Designing a nanobody against a Sphingomonas SH3 domain-containing protein

The target is a bacterial dipeptidyl-peptidase SH3 domain-containing protein from Sphingomonas, and the sequence used here may be just one domain of it.

Target sequence: MRLAEYVFAPHYAAPMPRKLLSAAVMTETRQADSGTVAQLAAGDAFDVLDVTGGVAWGIATGSGLVGYLPAKALGLPG

Starting nanobody (VHH) binder: QVQLVESGGGLVQAGGSLRLSCAASGSSISSYIMGWYRQAPGKQRELVAAILSSGRIYYADSVKGRFTLSRDNAKNTVYLQMNSLKPEDTAVYYCNVQRDSPYWGQGTQVTVSS

Predicted starting complex, target first:
């Protein structure tokens, strides 16, 4: 039997701290027209945890709220 | 549809340990962002730990070194081992999976007495 599902130190995710390049809506899902978690302004801090398909998931560090932003709003590839 | 059922919460003395389980049914949870949030009375729900789409694990600074997140794909279950518990860890803990939409469990109460 394998010791499955154990995570070693190389598997830890460090947040990628970013600041918004432009105002953007942080949403509940990957779809931009989904529910609004927060309205963020240019210069607001966001810790990126995951980026898939041009959409970032992470934490607005000023509030602690979790949600989705367009990756381009954070200066990441879209 | 995915259903998530949390278990393992309870009352524990400071310094003690608890292991939370989140069993998923309806669909596989492998490859999806999945994690634990907690909400104390009068506070916003906060992310505690998450397995990311890459398979890497994020921990909030307040729990690093004390909490361990793991996943058993064969059982479609995620675990949160909580050691060295403090009264500030008292909260309702919610399991979440981020698929086509976020799915949430009903939550399990963790109470840490001094």

The site on the target combines the strand residues L49, D50, T52, W57, I59, G64, L65, V66 and Y68 with the loop residues P10, H11, Y12, A13, P15, E28, T29 and S63. The starting binder meets it through CDR2, along with parts of CDR1, CDR3 and the framework. Residues are numbered sequentially along each chain, without an antibody numbering scheme. All structures and outcomes here are a model's predictions, plausible but untested by experiment.

Each design is made from the best design so far, initially the starting one, and is compared with it.

1. What happens with L to Y at position 52, in the binder's CDR2? The design is far less likely to bind, by the model, and the edit is dropped. Binder L52 rests against target L49 and W57, a hydrophobic patch well suited to leucine. With tyrosine, the model cannot place the binder reliably, so there are no new contacts to read. A long, rigid ring with a polar tip may fit this patch poorly.

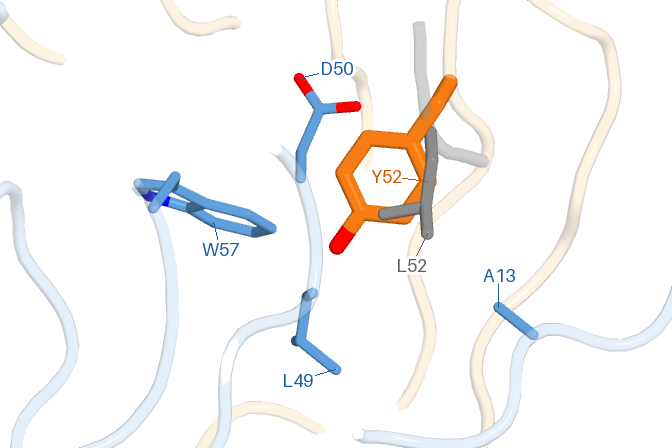
L to Y at position 52, overlaid on the earlier pose, with the old side chain in gray, the new one in orange and target A13, L49, D50 and W57 in blue. These views use one predicted model apiece and draw its polar contacts as dashes; a bond that most other predictions lack is treated as absent in the text.

2. How does Y to V at position 58, also in CDR2, fare? It comes out far behind in the prediction, so Y58 stays. The binder's tyrosine lies across target P15, L49 and I59, spanning loop and strand residues, whereas the valine design has no dependable placement. Valine is hydrophobic too, but is probably too short to cover the same surface.

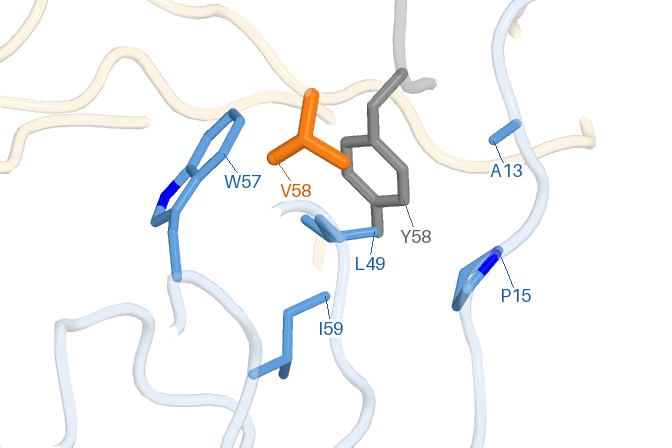
Y to V at position 58, with target P15, L49, W57 and I59.

3. What follows from combining S to D at position 53 with Y to D at position 58? By the model, binding becomes much less likely, and neither edit is kept. Binder S53 hydrogen-bonds to target D50, and binder Y58 covers hydrophobic residues; after the edits, the arrangement of the complex is uncertain. A negative charge near D50 and another on a nonpolar patch could each be costly, but their effects cannot be separated here.

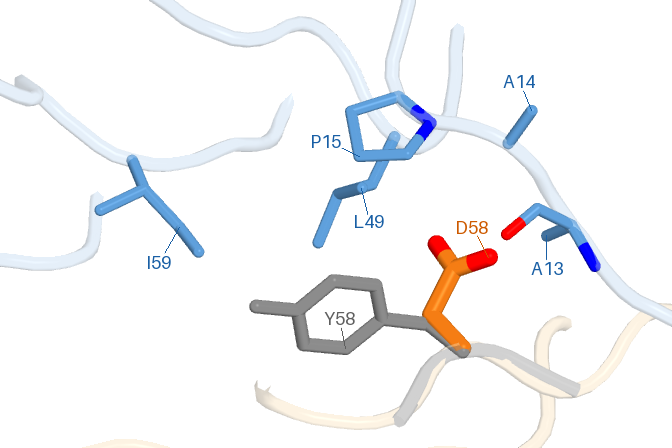
Y to D at position 58, overlaid on the earlier pose, with target P15, L49 and I59.

4. Where does S to R at position 101, in CDR3, leave the binder? It comes out ahead in the prediction and becomes the best design so far. Serine only grazes target T29, and arginine does the same. The contacts do not explain the gain.

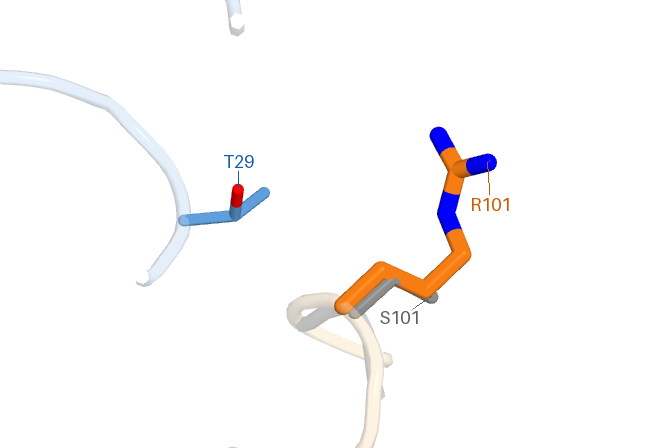
S to R at position 101, with target T29.

5. What does A to Y at position 50, in CDR2, do? The model makes this design far less likely to bind, and A50 is retained. The binder's alanine sets its methyl group against target W57, while the tyrosine design finds no convincing way to dock. The space beside the tryptophan may be too tight for so large a side chain.

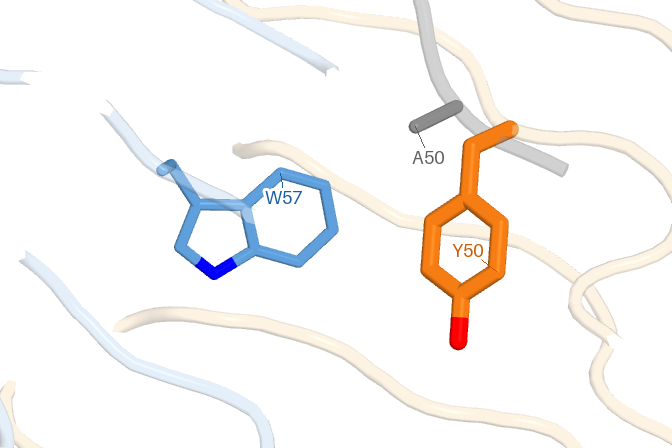
A to Y at position 50, with target W57.

6. How does the binder respond to S to T at position 53? It is more likely to bind, by the model, and T53 is carried forward with R101. In the design being edited, binder S53 hydrogen-bonds to target D50 and T52, and its backbone also bonds to D50. Threonine keeps all of this and adds packing against D50, while binder R56 gains a hydrogen bond to the backbone of target P10. The likely advantage is a snugger fit from the extra methyl group, with the hydroxyl still in place.

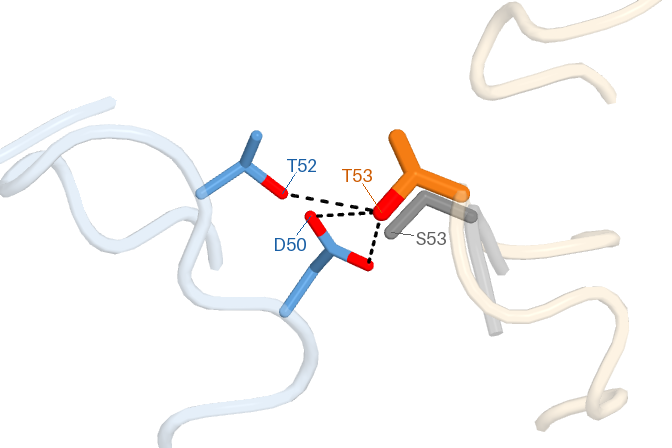
S to T at position 53, with target D50 and T52.

7. What is the effect of M to N at position 34, in CDR1, together with R to Y at position 56, in CDR2? The pair falls far behind in the prediction and is set aside. Binder M34 has no lasting contact with the target, but binder R56 hydrogen-bonds to the backbone of target P10 and Y12 and lies against Y12 and A13. The edited binder cannot be positioned with confidence. Losing arginine's hold on that loop is one possible cause; another is disturbing position 34, which usually faces a nanobody's core.

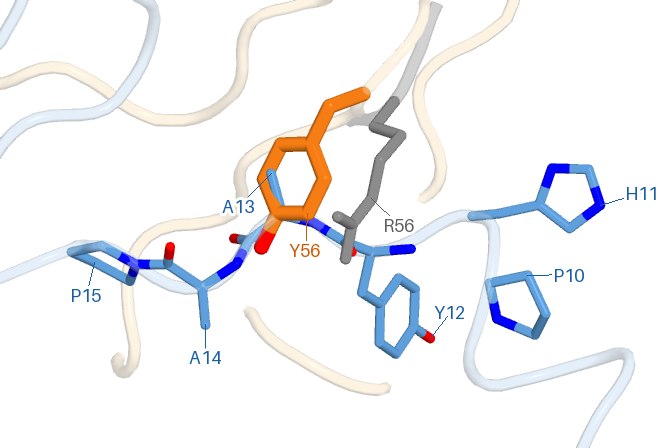
R to Y at position 56, overlaid on the earlier pose, with target residues P10 through P15.

8. How do T to L at position 53 and D to L at position 100 work out together? This design is much less likely to bind, by the model, so both edits are discarded. Binder L53 touches target D50 and T52 but lacks threonine's hydrogen bonds to them, and binder L47 loses contact with target W57. Position 100, in CDR3, merely brushes target T29 before and after. The contacts point toward position 53, though this pair alone cannot establish that.

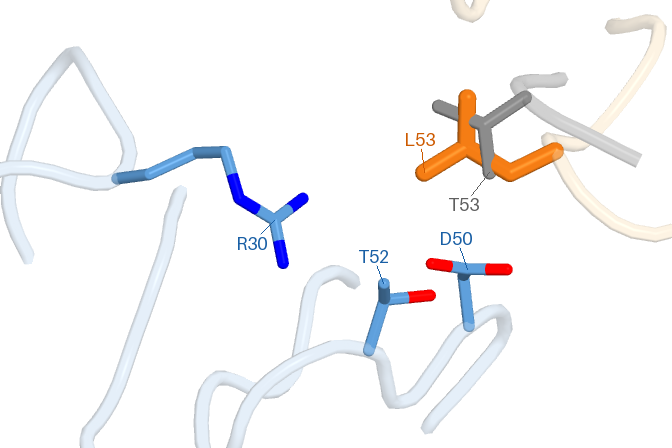
T to L at position 53, with target R30, D50 and T52.

9. What comes of T to S at position 53 along with Y to F at position 59? The design comes out behind in the prediction, and T53 and Y59 remain. Binder S53 still hydrogen-bonds to target D50 and T52, but the packing and backbone bond to D50 go, as does the bond from binder R56 to target P10. Binder F59 leans on target Y12 as tyrosine does, and binder L47 picks up contact with target I59. Undoing the edit of design 6 could account for the result, although a contribution from F59 is not excluded.

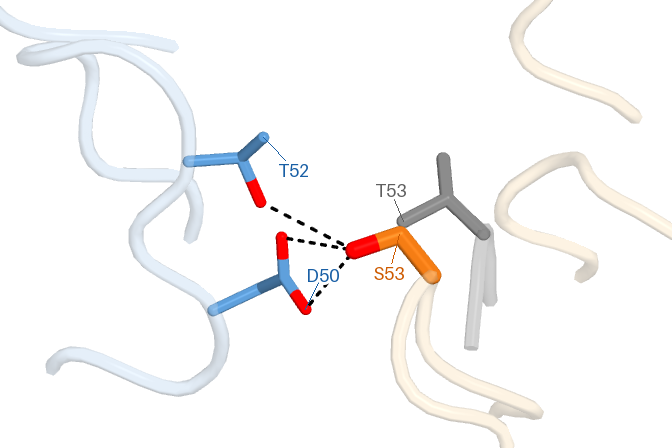
T to S at position 53, with target D50 and T52.

10. What about T to D at position 53? Binding is less likely, by the model, and threonine stays. Binder D53 forms a salt bridge with target R30 and keeps the packing and backbone bond to target D50. However, it gives up threonine's side-chain hydrogen bonds and puts a negative charge beside D50, and binder Q98 loses its bond to target Y68. These costs appear to outweigh the salt bridge.

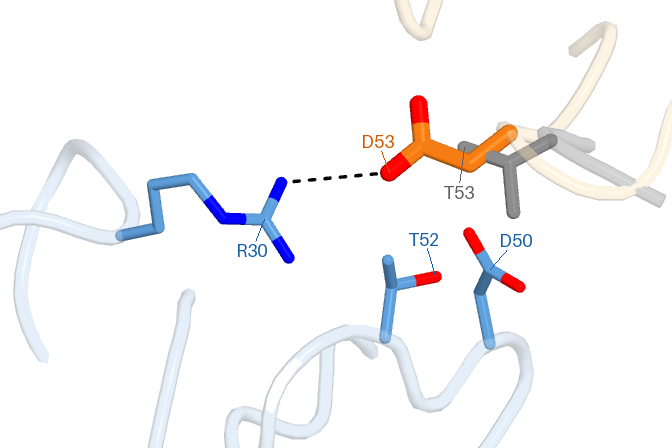
T to D at position 53, with target R30, D50 and T52.

11. How does T to L at position 53 do on its own? It lands far behind in the prediction and is not kept. Leucine again replaces the hydrogen bonds to target D50 and T52 with packing alone. Binder L47 also parts from target W57, and binder Q44 loses a hydrogen bond to the backbone of target S63. This edit is thus enough for a large setback like that of design 8, probably because a bulkier, nonpolar side chain leaves polar neighbors without a partner.

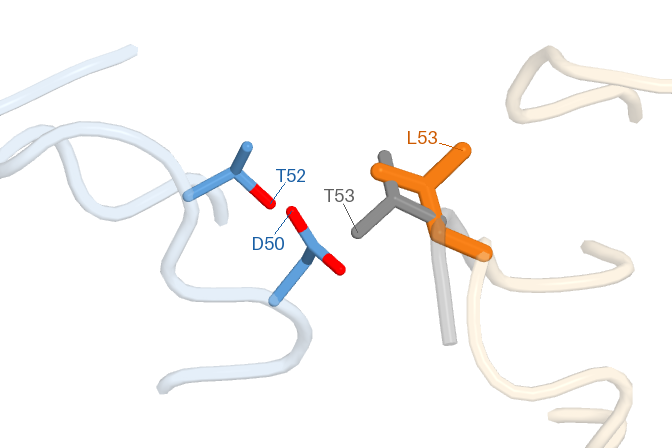
T to L at position 53, with target D50 and T52.

12. What results from Q to Y at position 98, in CDR3? The design is less likely to bind, by the model, so Q98 is retained. The binder's glutamine hydrogen-bonds to target Y68 and the backbone of target E28. Tyrosine instead presses against target W57 and Y68, and binder L47 loses its contact with W57. Aromatic packing seems a poor exchange for the amide's hydrogen bonding here.

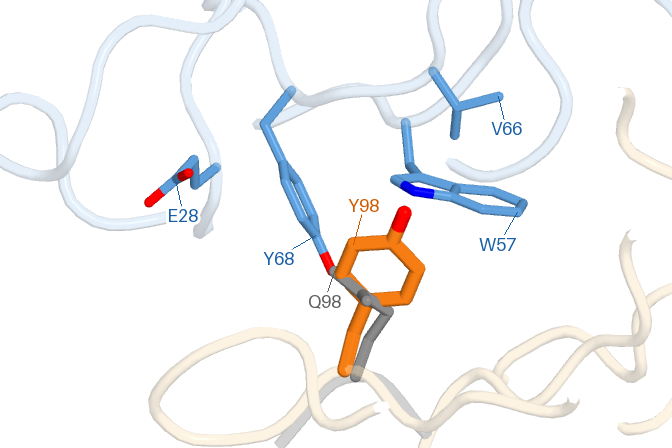
Q to Y at position 98, with target E28, W57, V66 and Y68.

13. How does I to K at position 33, in CDR1, turn out? In the prediction it comes out far behind, and the edit is dropped. Binder I33 sits against target D50 and W57. Lysine keeps those contacts and adds a salt bridge to D50, but brings its positive charge close to target R30. Binder L47 and A50 both lose touch with W57, and binder T53 loses its backbone bond to D50. Repulsion and disturbed packing probably cost more than the charge pair returns.

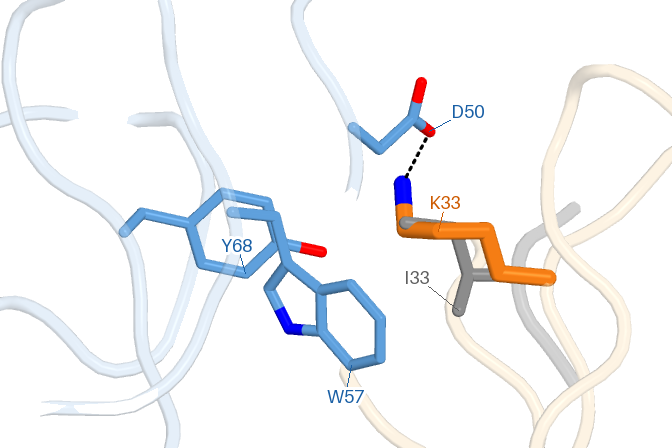
I to K at position 33, with target D50, W57 and Y68.

14. What happens with A to F at position 50? By the model, this binder is less likely to bind, and alanine stays. Phenylalanine touches target W57 just as alanine does, so the contacts give no clear cause. Together with the larger setback for tyrosine in design 5, the result suggests limited room, with tyrosine's extra hydroxyl harder still to accommodate.

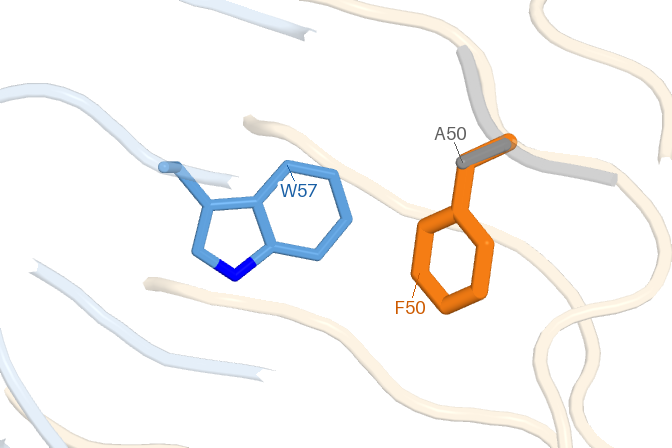
A to F at position 50, with target W57.

15. Where do L to K at position 52 and Y to N at position 58 take the design? It ends up far behind in the prediction, and neither edit is carried forward. In the best design so far, binder L52 contacts target L49, D50 and W57, while binder Y58 covers target P15 and L49. The edited design yields no trustworthy complex. Polar side chains presumably suit this largely hydrophobic surface poorly, though the share of each edit is unknown.

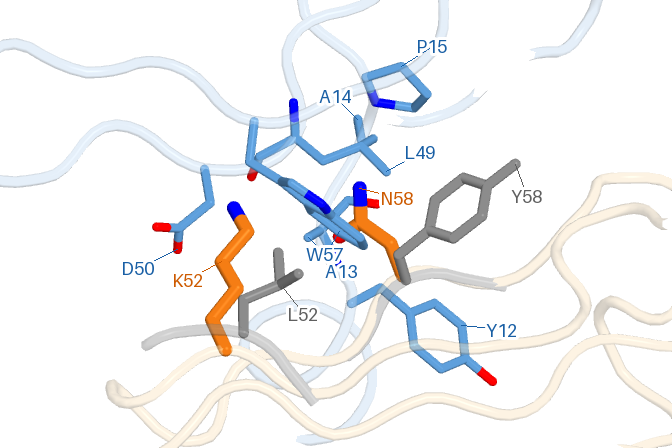
L to K at position 52 and Y to N at position 58, overlaid on the earlier pose, with target P15, L49, D50 and W57.

16. What does I to W at position 33 do when paired with L to R at position 52? The model rates binding as far less likely, and both edits are set aside. Binder I33 and L52 each fit against target D50 and W57, and with their replacements the binder's position is unresolved. Both new side chains are larger and one is charged, so either could upset the fit around W57.

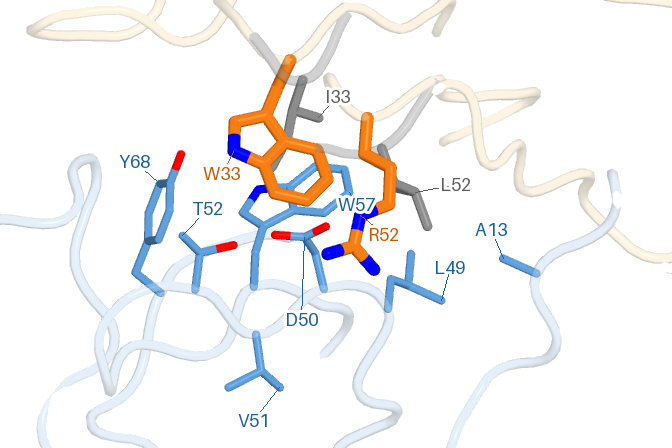
I to W at position 33 and L to R at position 52, overlaid on the earlier pose, with target L49, D50, W57 and Y68.

17. How does I to P at position 33 compare with the best design so far? It trails by a wide margin in the prediction, so I33 remains. Isoleucine's packing on target D50 and W57 gives way to a complex too uncertain to interpret. Proline has less reach, restricts the backbone and lacks an amide hydrogen, so it may distort the end of CDR1.

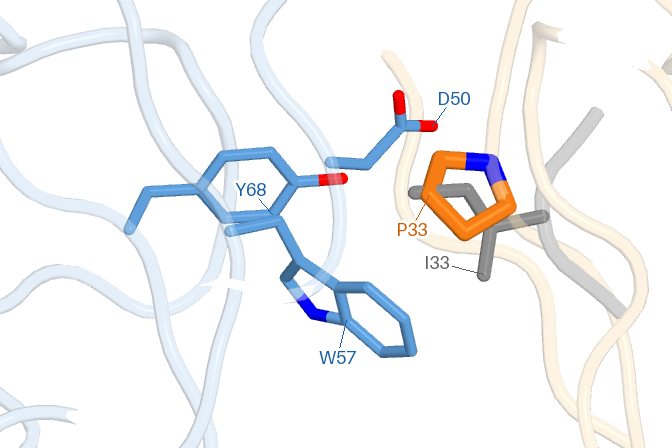
I to P at position 33, with target D50, W57 and Y68.

18. What follows from M to T at position 34 together with R to S at position 99? This design is more likely to bind, by the model, and becomes the best design so far. Neither binder position makes sustained contact with the target, before or after. Elsewhere, binder Q44 gains packing against target L65. The benefit may be indirect, and it cannot be assigned to either edit alone.

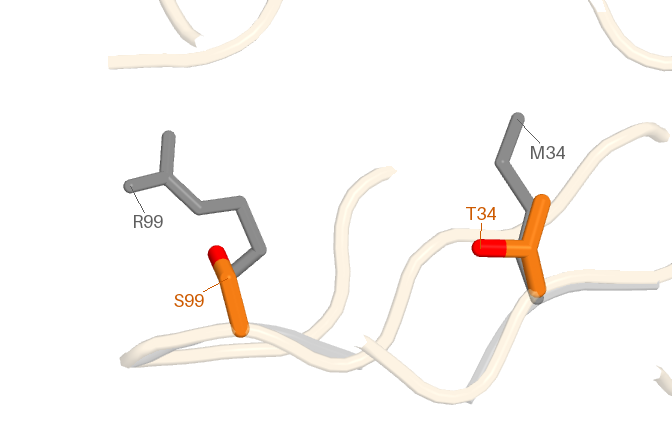
M to T at position 34 and R to S at position 99, with no target residue near enough to be drawn.

19. What is the effect of I to D at position 33? The design comes out far behind in the prediction, and the edit is not kept. Binder D33 trades isoleucine's packing on target D50 and W57 for a salt bridge with target R30 and a hydrogen bond to target Y68, and the binder shifts. Its L47 now meets target V66, and its L52 and S54 gain contacts with D50. Meanwhile binder Q44 leaves target L65, binder L52 leaves target L49, and binder T53 loses its backbone bond to D50. As with lysine, a salt bridge seems unable to make up for isoleucine's fit.

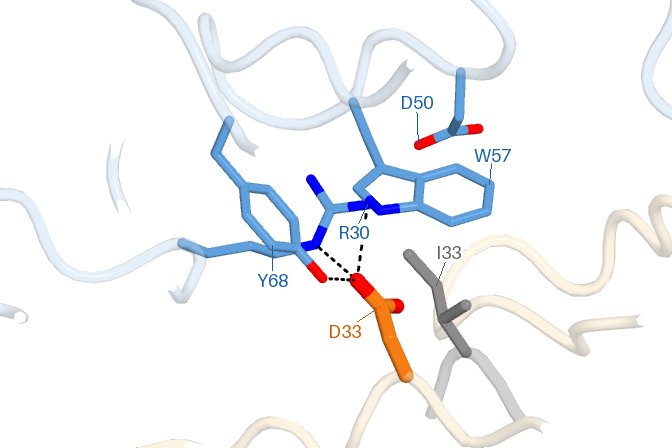
I to D at position 33, with target R30, D50, W57 and Y68.

The best design overall is design 18, which carries M to T at position 34, S to T at position 53, R to S at position 99 and S to R at position 101. By the model it is far more likely to bind than the starting design, and its interface is predicted with moderate confidence.

Final sequence: QVQLVESGGGLVQAGGSLRLSCAASGSSISSYITGWYRQAPGKQRELVAAILTSGRIYYADSVKGRFTLSRDNAKNTVYLQMNSLKPEDTAVYYCNVQSDRPYWGQGTQVTVSS

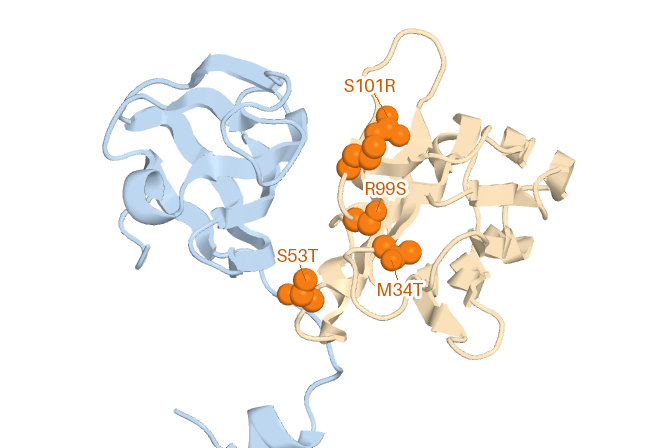
The whole final complex, with the target in pale blue, the binder in pale orange and the side chains that differ from the start as orange spheres.

The predictions favor a binder that covers the target's hydrophobic surface at W57, L49, I59 and P15 with side chains of matching size. That means isoleucine at binder position 33, a small alanine at 50, leucine at 52 and a broad tyrosine ring at 58. In the final model, the binder's framework extends this cover, with L47 on target W57, Y37 on target V66 and Q44 on target L65.

Around that surface, the predictions favor uncharged hydrogen-bonding side chains. Threonine is the best of those tried at binder position 53, facing target D50 and T52, and glutamine is preferred to tyrosine at 98, facing target Y68. The target loop from H11 to A13 is held by binder R56, Y59, K64 and the backbone of I57, although none of these is tested alone. The model also prefers binder R101 and the pairing of T34 with S99, for reasons their contacts do not reveal.

The predictions argue against aromatic rings at binder positions 50 and 52, a smaller residue at 58, leucine or aspartate at 53, and proline or a charge at 33. Target D50 and R30 call for particular care, since a charge that pairs with one can end up beside the other, and every design that gains a salt bridge to either comes out behind in the prediction.